Nanobody design against a bacterial SprT-like protein

The target is a SprT-like domain-containing protein from a bacterial candidate phylum, and the sequence may cover just one domain. The site is a mostly helical surface near its N-terminus, bordered by a helix near the C-terminus. All structures and outcomes here are computed, so any effect on binding is a prediction awaiting experiment.

Target sequence: MSDILDPRHEALVAHLFTRACMVLGMPGFELRPLRRRVRGVGKLHSYKLGYTKLGEKRVTVDLYTPRTMKPRKLDAILRVICHEFAHHQAPPRVYRHGFRLVRMAHHPPFWMQYKKNVAALVRDESLGRYFSAPTP

Starting nanobody, numbered sequentially: EVQLVESGGGVVQPGGSLRLSCAASGSISYFALVAWYRQAPGKQRELVALIDYLLRIKSADSVKGRFTISRVNAKDTVYLQMNSLRPEDTALYYCYMFSLRGGKELDYWGQGTLVTVSS

Initially, the binder's Leu33, Leu50, Tyr53, Phe98 and Leu100 cover the target helix from Pro7 to His15. The binder's Glu105 and Asp107 form salt bridges with target Arg8, while its Gly103 backbone and Glu105 hydrogen-bond to target Arg129 and Tyr130, respectively.

The first variant, Arg56Gly in CDR2 with Asp107Asn in CDR3, is far inferior by the score. No reliable pose emerges. Glycine removes a positive charge near target Arg35, but neutral asparagine cannot keep the salt bridge to Arg8, which may be the greater cost.

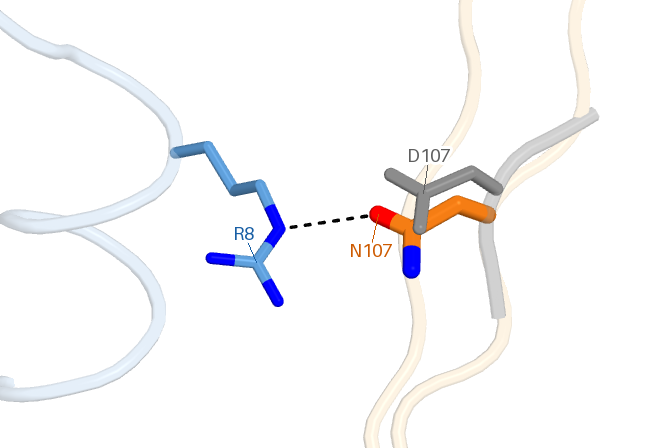
Asp107Asn beside target Arg8, with the old side chain gray, the new one orange and target residues blue. Only one of the repeated predictions is pictured each time, with dashes for its possible hydrogen bonds; some don't hold up in repeat predictions, and the text doesn't count them.

Phe98Tyr with Gly102Leu, both in CDR3, is inferior to the starting design. Phe98 lies against target Arg8, Ala11 and Leu12, whereas the more polar tyrosine loses Leu12. Neither residue at 102 makes a lasting contact, and the two effects cannot be separated.

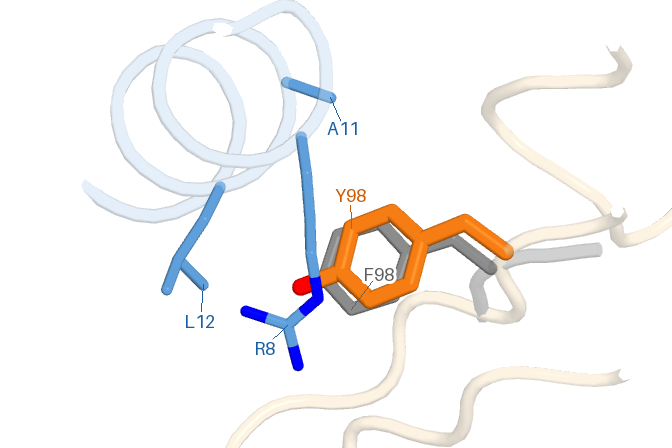
Phe98Tyr with target Arg8, Ala11 and Leu12.

Combining Phe98Arg and Glu105Asp gives a far inferior score. The binder has no dependable placement. Arginine would bring positive charge to a largely nonpolar patch beside target Arg8, and the shorter aspartate may be unable to reach both Arg8 and Tyr130.

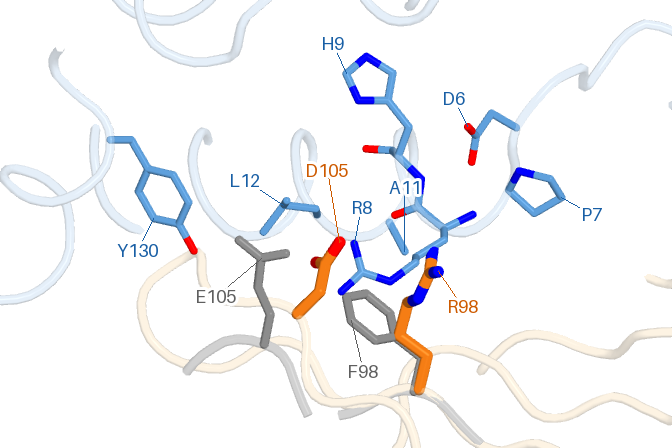
Phe98Arg and Glu105Asp overlaid on the earlier pose, near target Arg8, Ala11, Leu12 and Tyr130.

Arg56Met with Tyr96Glu is also far inferior, with no credible pose. Methionine removes the like charge near target Arg35, and Tyr96 only grazes Arg8, so lost contacts explain little. Glutamate at the base of CDR3 might disturb the loop's support.

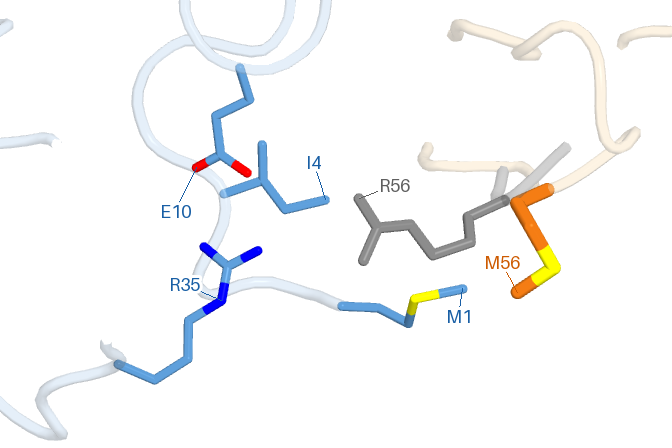
Arg56Met overlaid on the earlier pose, with target Met1, Ile4, Glu10 and Arg35.

Ala32Leu in CDR1 with Leu100Val in CDR3 is superior by the score and becomes the best design so far. Alanine hardly reaches target Ala11, while leucine packs against both Ala11 and His15. Val100 keeps His15 but gives up Leu12. Fuller coverage of the helix by Leu32 plausibly helps, though neither substitution is tried alone.

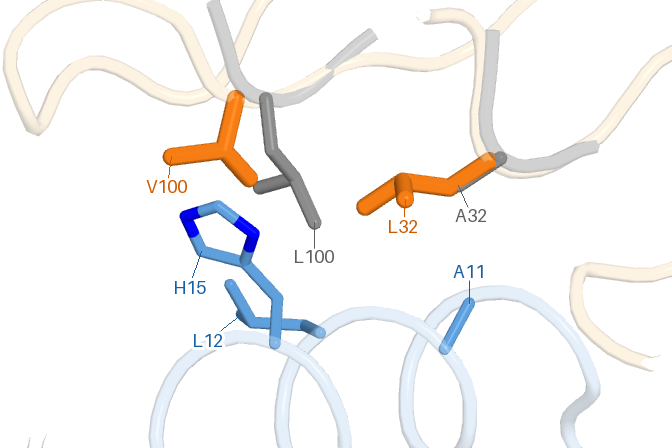
Ala32Leu and Leu100Val with target Ala11, Leu12 and His15.

On this new background, Leu33Asp with Leu50His is far inferior. The model cannot place the binder with confidence. Both leucines rest on target Pro7, and Leu33 also meets Arg8. Polar replacements are probably poor partners for the nonpolar proline ring.

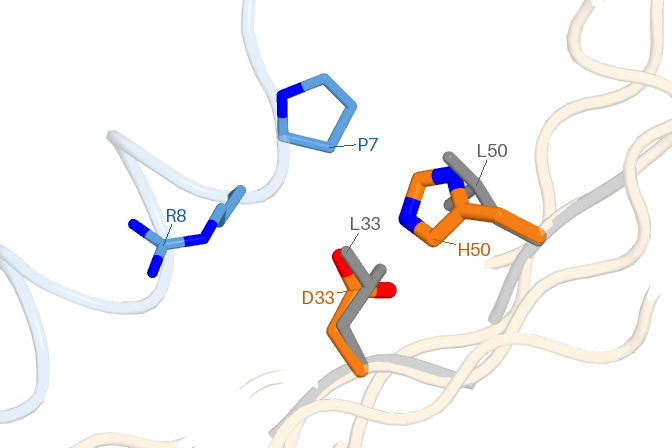
Leu33Asp and Leu50His overlaid on the earlier pose, beside target Pro7 and Arg8.

Tyr53Phe with Phe98Tyr scores about level with the best design so far and is not kept. The pose shifts: residue 53 trades target Glu10 and Ala11 for His15 while keeping Ala14, and Tyr98 holds Arg8 and Leu12 but loses Ala11. New contacts, including a hydrogen bond from binder Tyr96 to Arg8, may offset losses such as the Gly103 bond to Arg129.

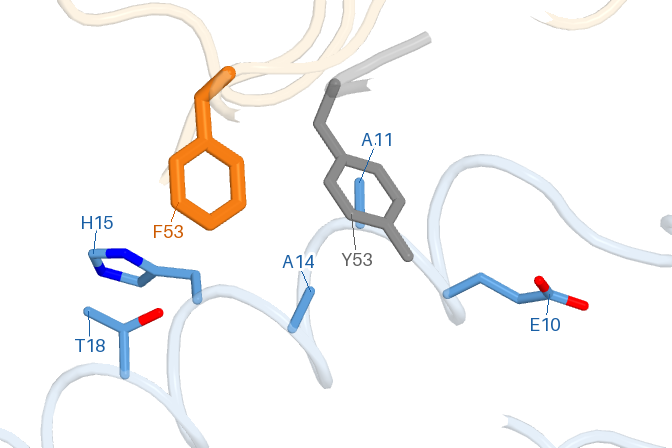
Tyr53Phe with target Glu10, Ala11, Ala14, His15 and Thr18.

The variant carrying Gly103Trp and Asp107Gly is far inferior by the score. Its pose is uncertain. Tryptophan may distort the backbone that bonds to target Arg129, and glycine at 107 removes a salt bridge to Arg8.

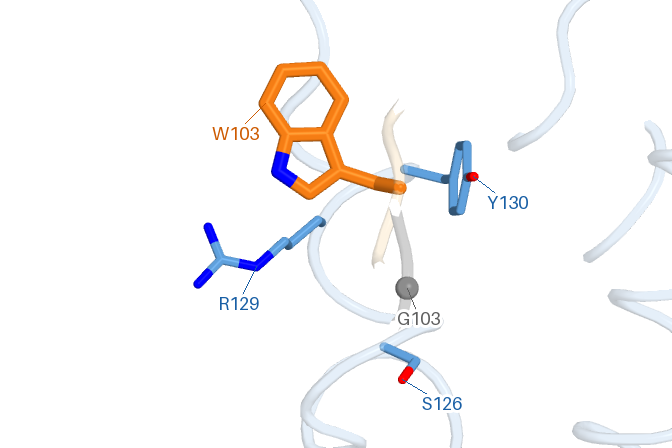
Gly103Trp near target Ser126, Arg129 and Tyr130.

Gly102Arg with Lys104Glu, in CDR3, leaves the score essentially unchanged and is set aside. Arg102 merely brushes target Ser126 and Arg129. Glu104 turns lysine's glancing contact with Arg129 into a salt bridge, but such a pair may be worth little at the edge of the site, where water competes.

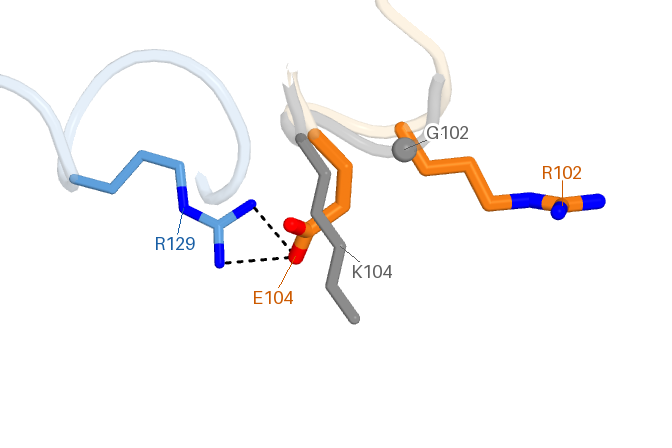
Gly102Arg and Lys104Glu beside target Arg129.

With Asp52Phe and Leu54Ser in CDR2, the variant is superior and takes over as the best design so far. Aspartate scarcely touches target Ile4, whereas phenylalanine packs against Ile4, Pro7 and Ala11, although binder Tyr53 loses Ala11 and Ala14. Position 54 has no stable contact before or after. The ring covering nonpolar surface is the likelier cause, but serine could contribute indirectly.

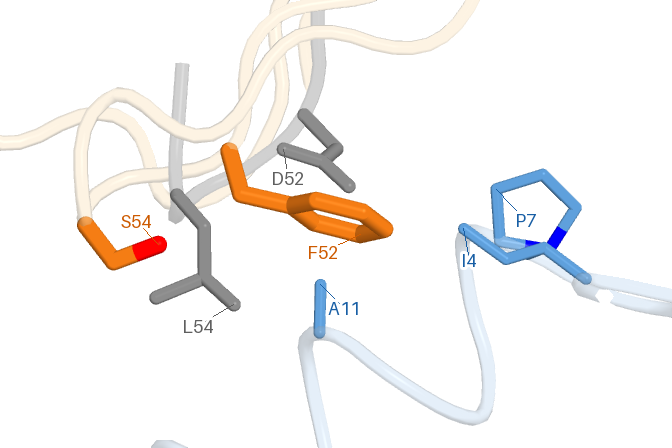
Asp52Phe and Leu54Ser with target Ile4, Pro7 and Ala11.

Lys58Asp in CDR2 with Ser99Lys in CDR3 is comparable by the score and is not adopted. Lys58 forms a salt bridge with target Asp3 and lies against Ile4, while aspartate contacts Met1 instead. Residue 99 stays clear of the target, and binder Phe52 gains Glu10. The Asp3 bridge appears dispensable here.

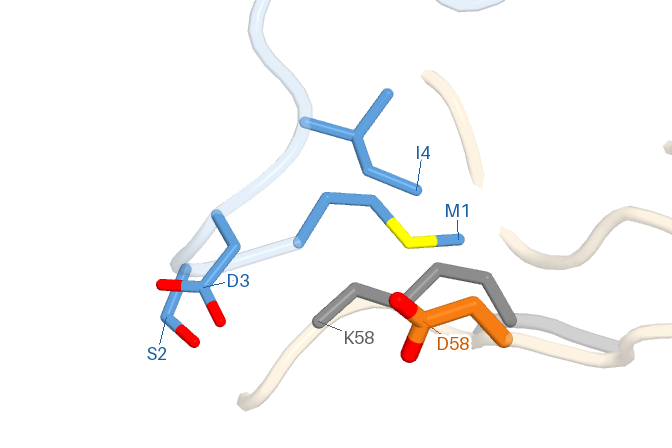
Lys58Asp with target Met1, Ser2, Asp3 and Ile4.

Leu50Pro with Val100Ile is neither superior nor inferior, so the best design so far stands. Proline largely gives up target Pro7, but binder Leu47 picks up that contact, and Ile100 adds Leu12 to His15. These nonpolar gains and losses may cancel.

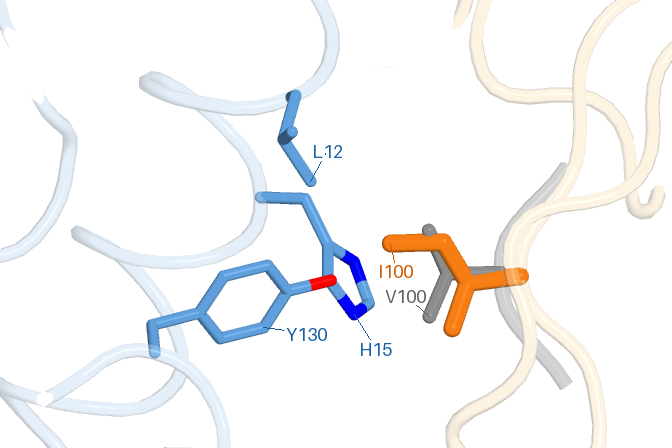
Val100Ile with target Leu12, His15 and Tyr130.

The score for Leu32Ile with Asp107Glu is inferior. Locally, little looks amiss: Leu32 by now packs only on target His15, isoleucine adds Ala11, and Glu107 retains the Arg8 salt bridge. Despite some other gains, however, binder Phe52 loses Pro7, Phe98 loses Ala11, and Glu105 no longer packs against Tyr130. The altered shapes may unsettle the surrounding fit.

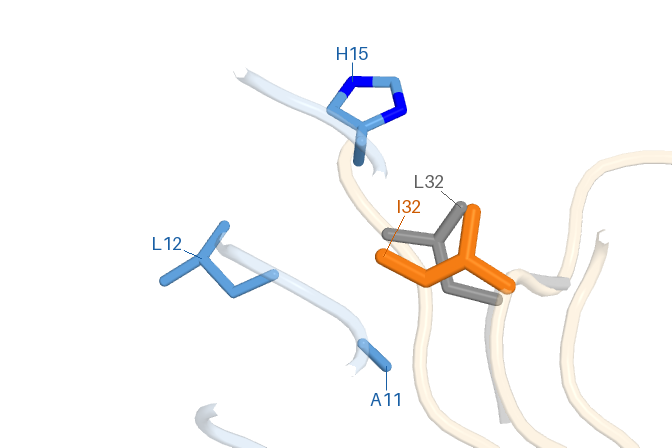
Leu32Ile with target Ala11, Leu12 and His15.

Glu105Val together with Asp107Ala is far inferior by the score. Both new side chains only skim target Arg8. The two salt bridges disappear, along with Glu105's packing on Leu12 and its hydrogen bond to Tyr130, and other helix contacts loosen. Fresh contacts with target Met1 apparently cannot replace this network.

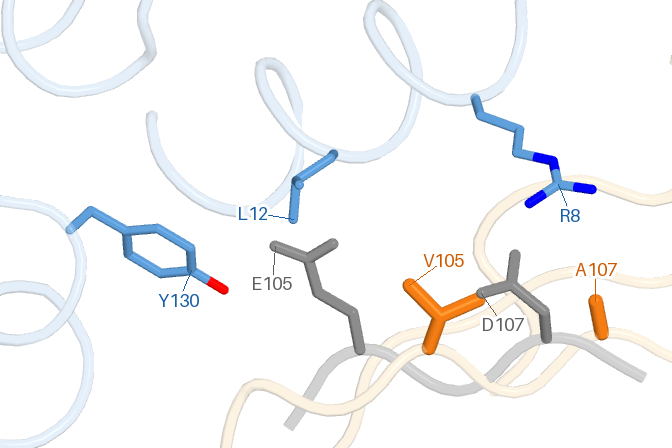
Glu105Val and Asp107Ala with target Arg8, Leu12 and Tyr130.

Phe98Val with Asp107Trp proves far inferior. The binder adopts a different pose, with Val98 on target Met104 and Trp107 on His106. Removing both the ring and an acid from around Arg8 probably leaves too little to favor the original site.

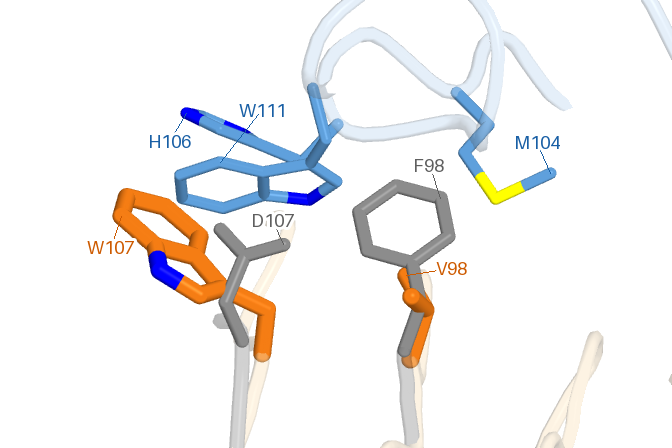
Phe98Val and Asp107Trp with the old binder overlaid on the new pose, near target Met104, His106 and Trp111.

The best design overall carries Ala32Leu, Asp52Phe, Leu54Ser and Leu100Val. It is far superior to the start by the score, and its interface is predicted with confidence.

Final sequence: EVQLVESGGGVVQPGGSLRLSCAASGSISYFLLVAWYRQAPGKQRELVALIFYSLRIKSADSVKGRFTISRVNAKDTVYLQMNSLRPEDTALYYCYMFSVRGGKELDYWGQGTLVTVSS

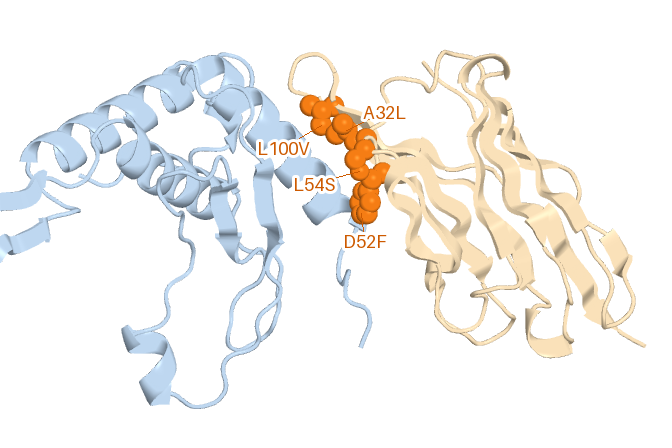
The final complex, with the target pale blue, the binder pale orange and side chains changed from the start as orange spheres.

The predictions favor a binder that covers the target's Ile4, Pro7, Ala11, Leu12 and His15 with nonpolar side chains and meets Arg8 with acids. That means phenylalanine at binder positions 52 and 98, leucine at 32 and 33, an aliphatic residue such as valine or isoleucine at 100, and nonpolar character at 50. They also favor keeping Glu105 for target Arg8 and Tyr130, Asp107 for Arg8, and Gly103 for its backbone bond to Arg129.

Charge changes at binder positions 58, 99, 102 and 104 make little predicted difference, and both variants that remove Arg56 fare poorly despite its proximity to target Arg35. Because substitutions come in pairs, individual assignments remain inferences. The modeled results argue most strongly against losing the acids beside Arg8, putting polar residues over Pro7, or replacing the ring at 98 with a small or charged side chain.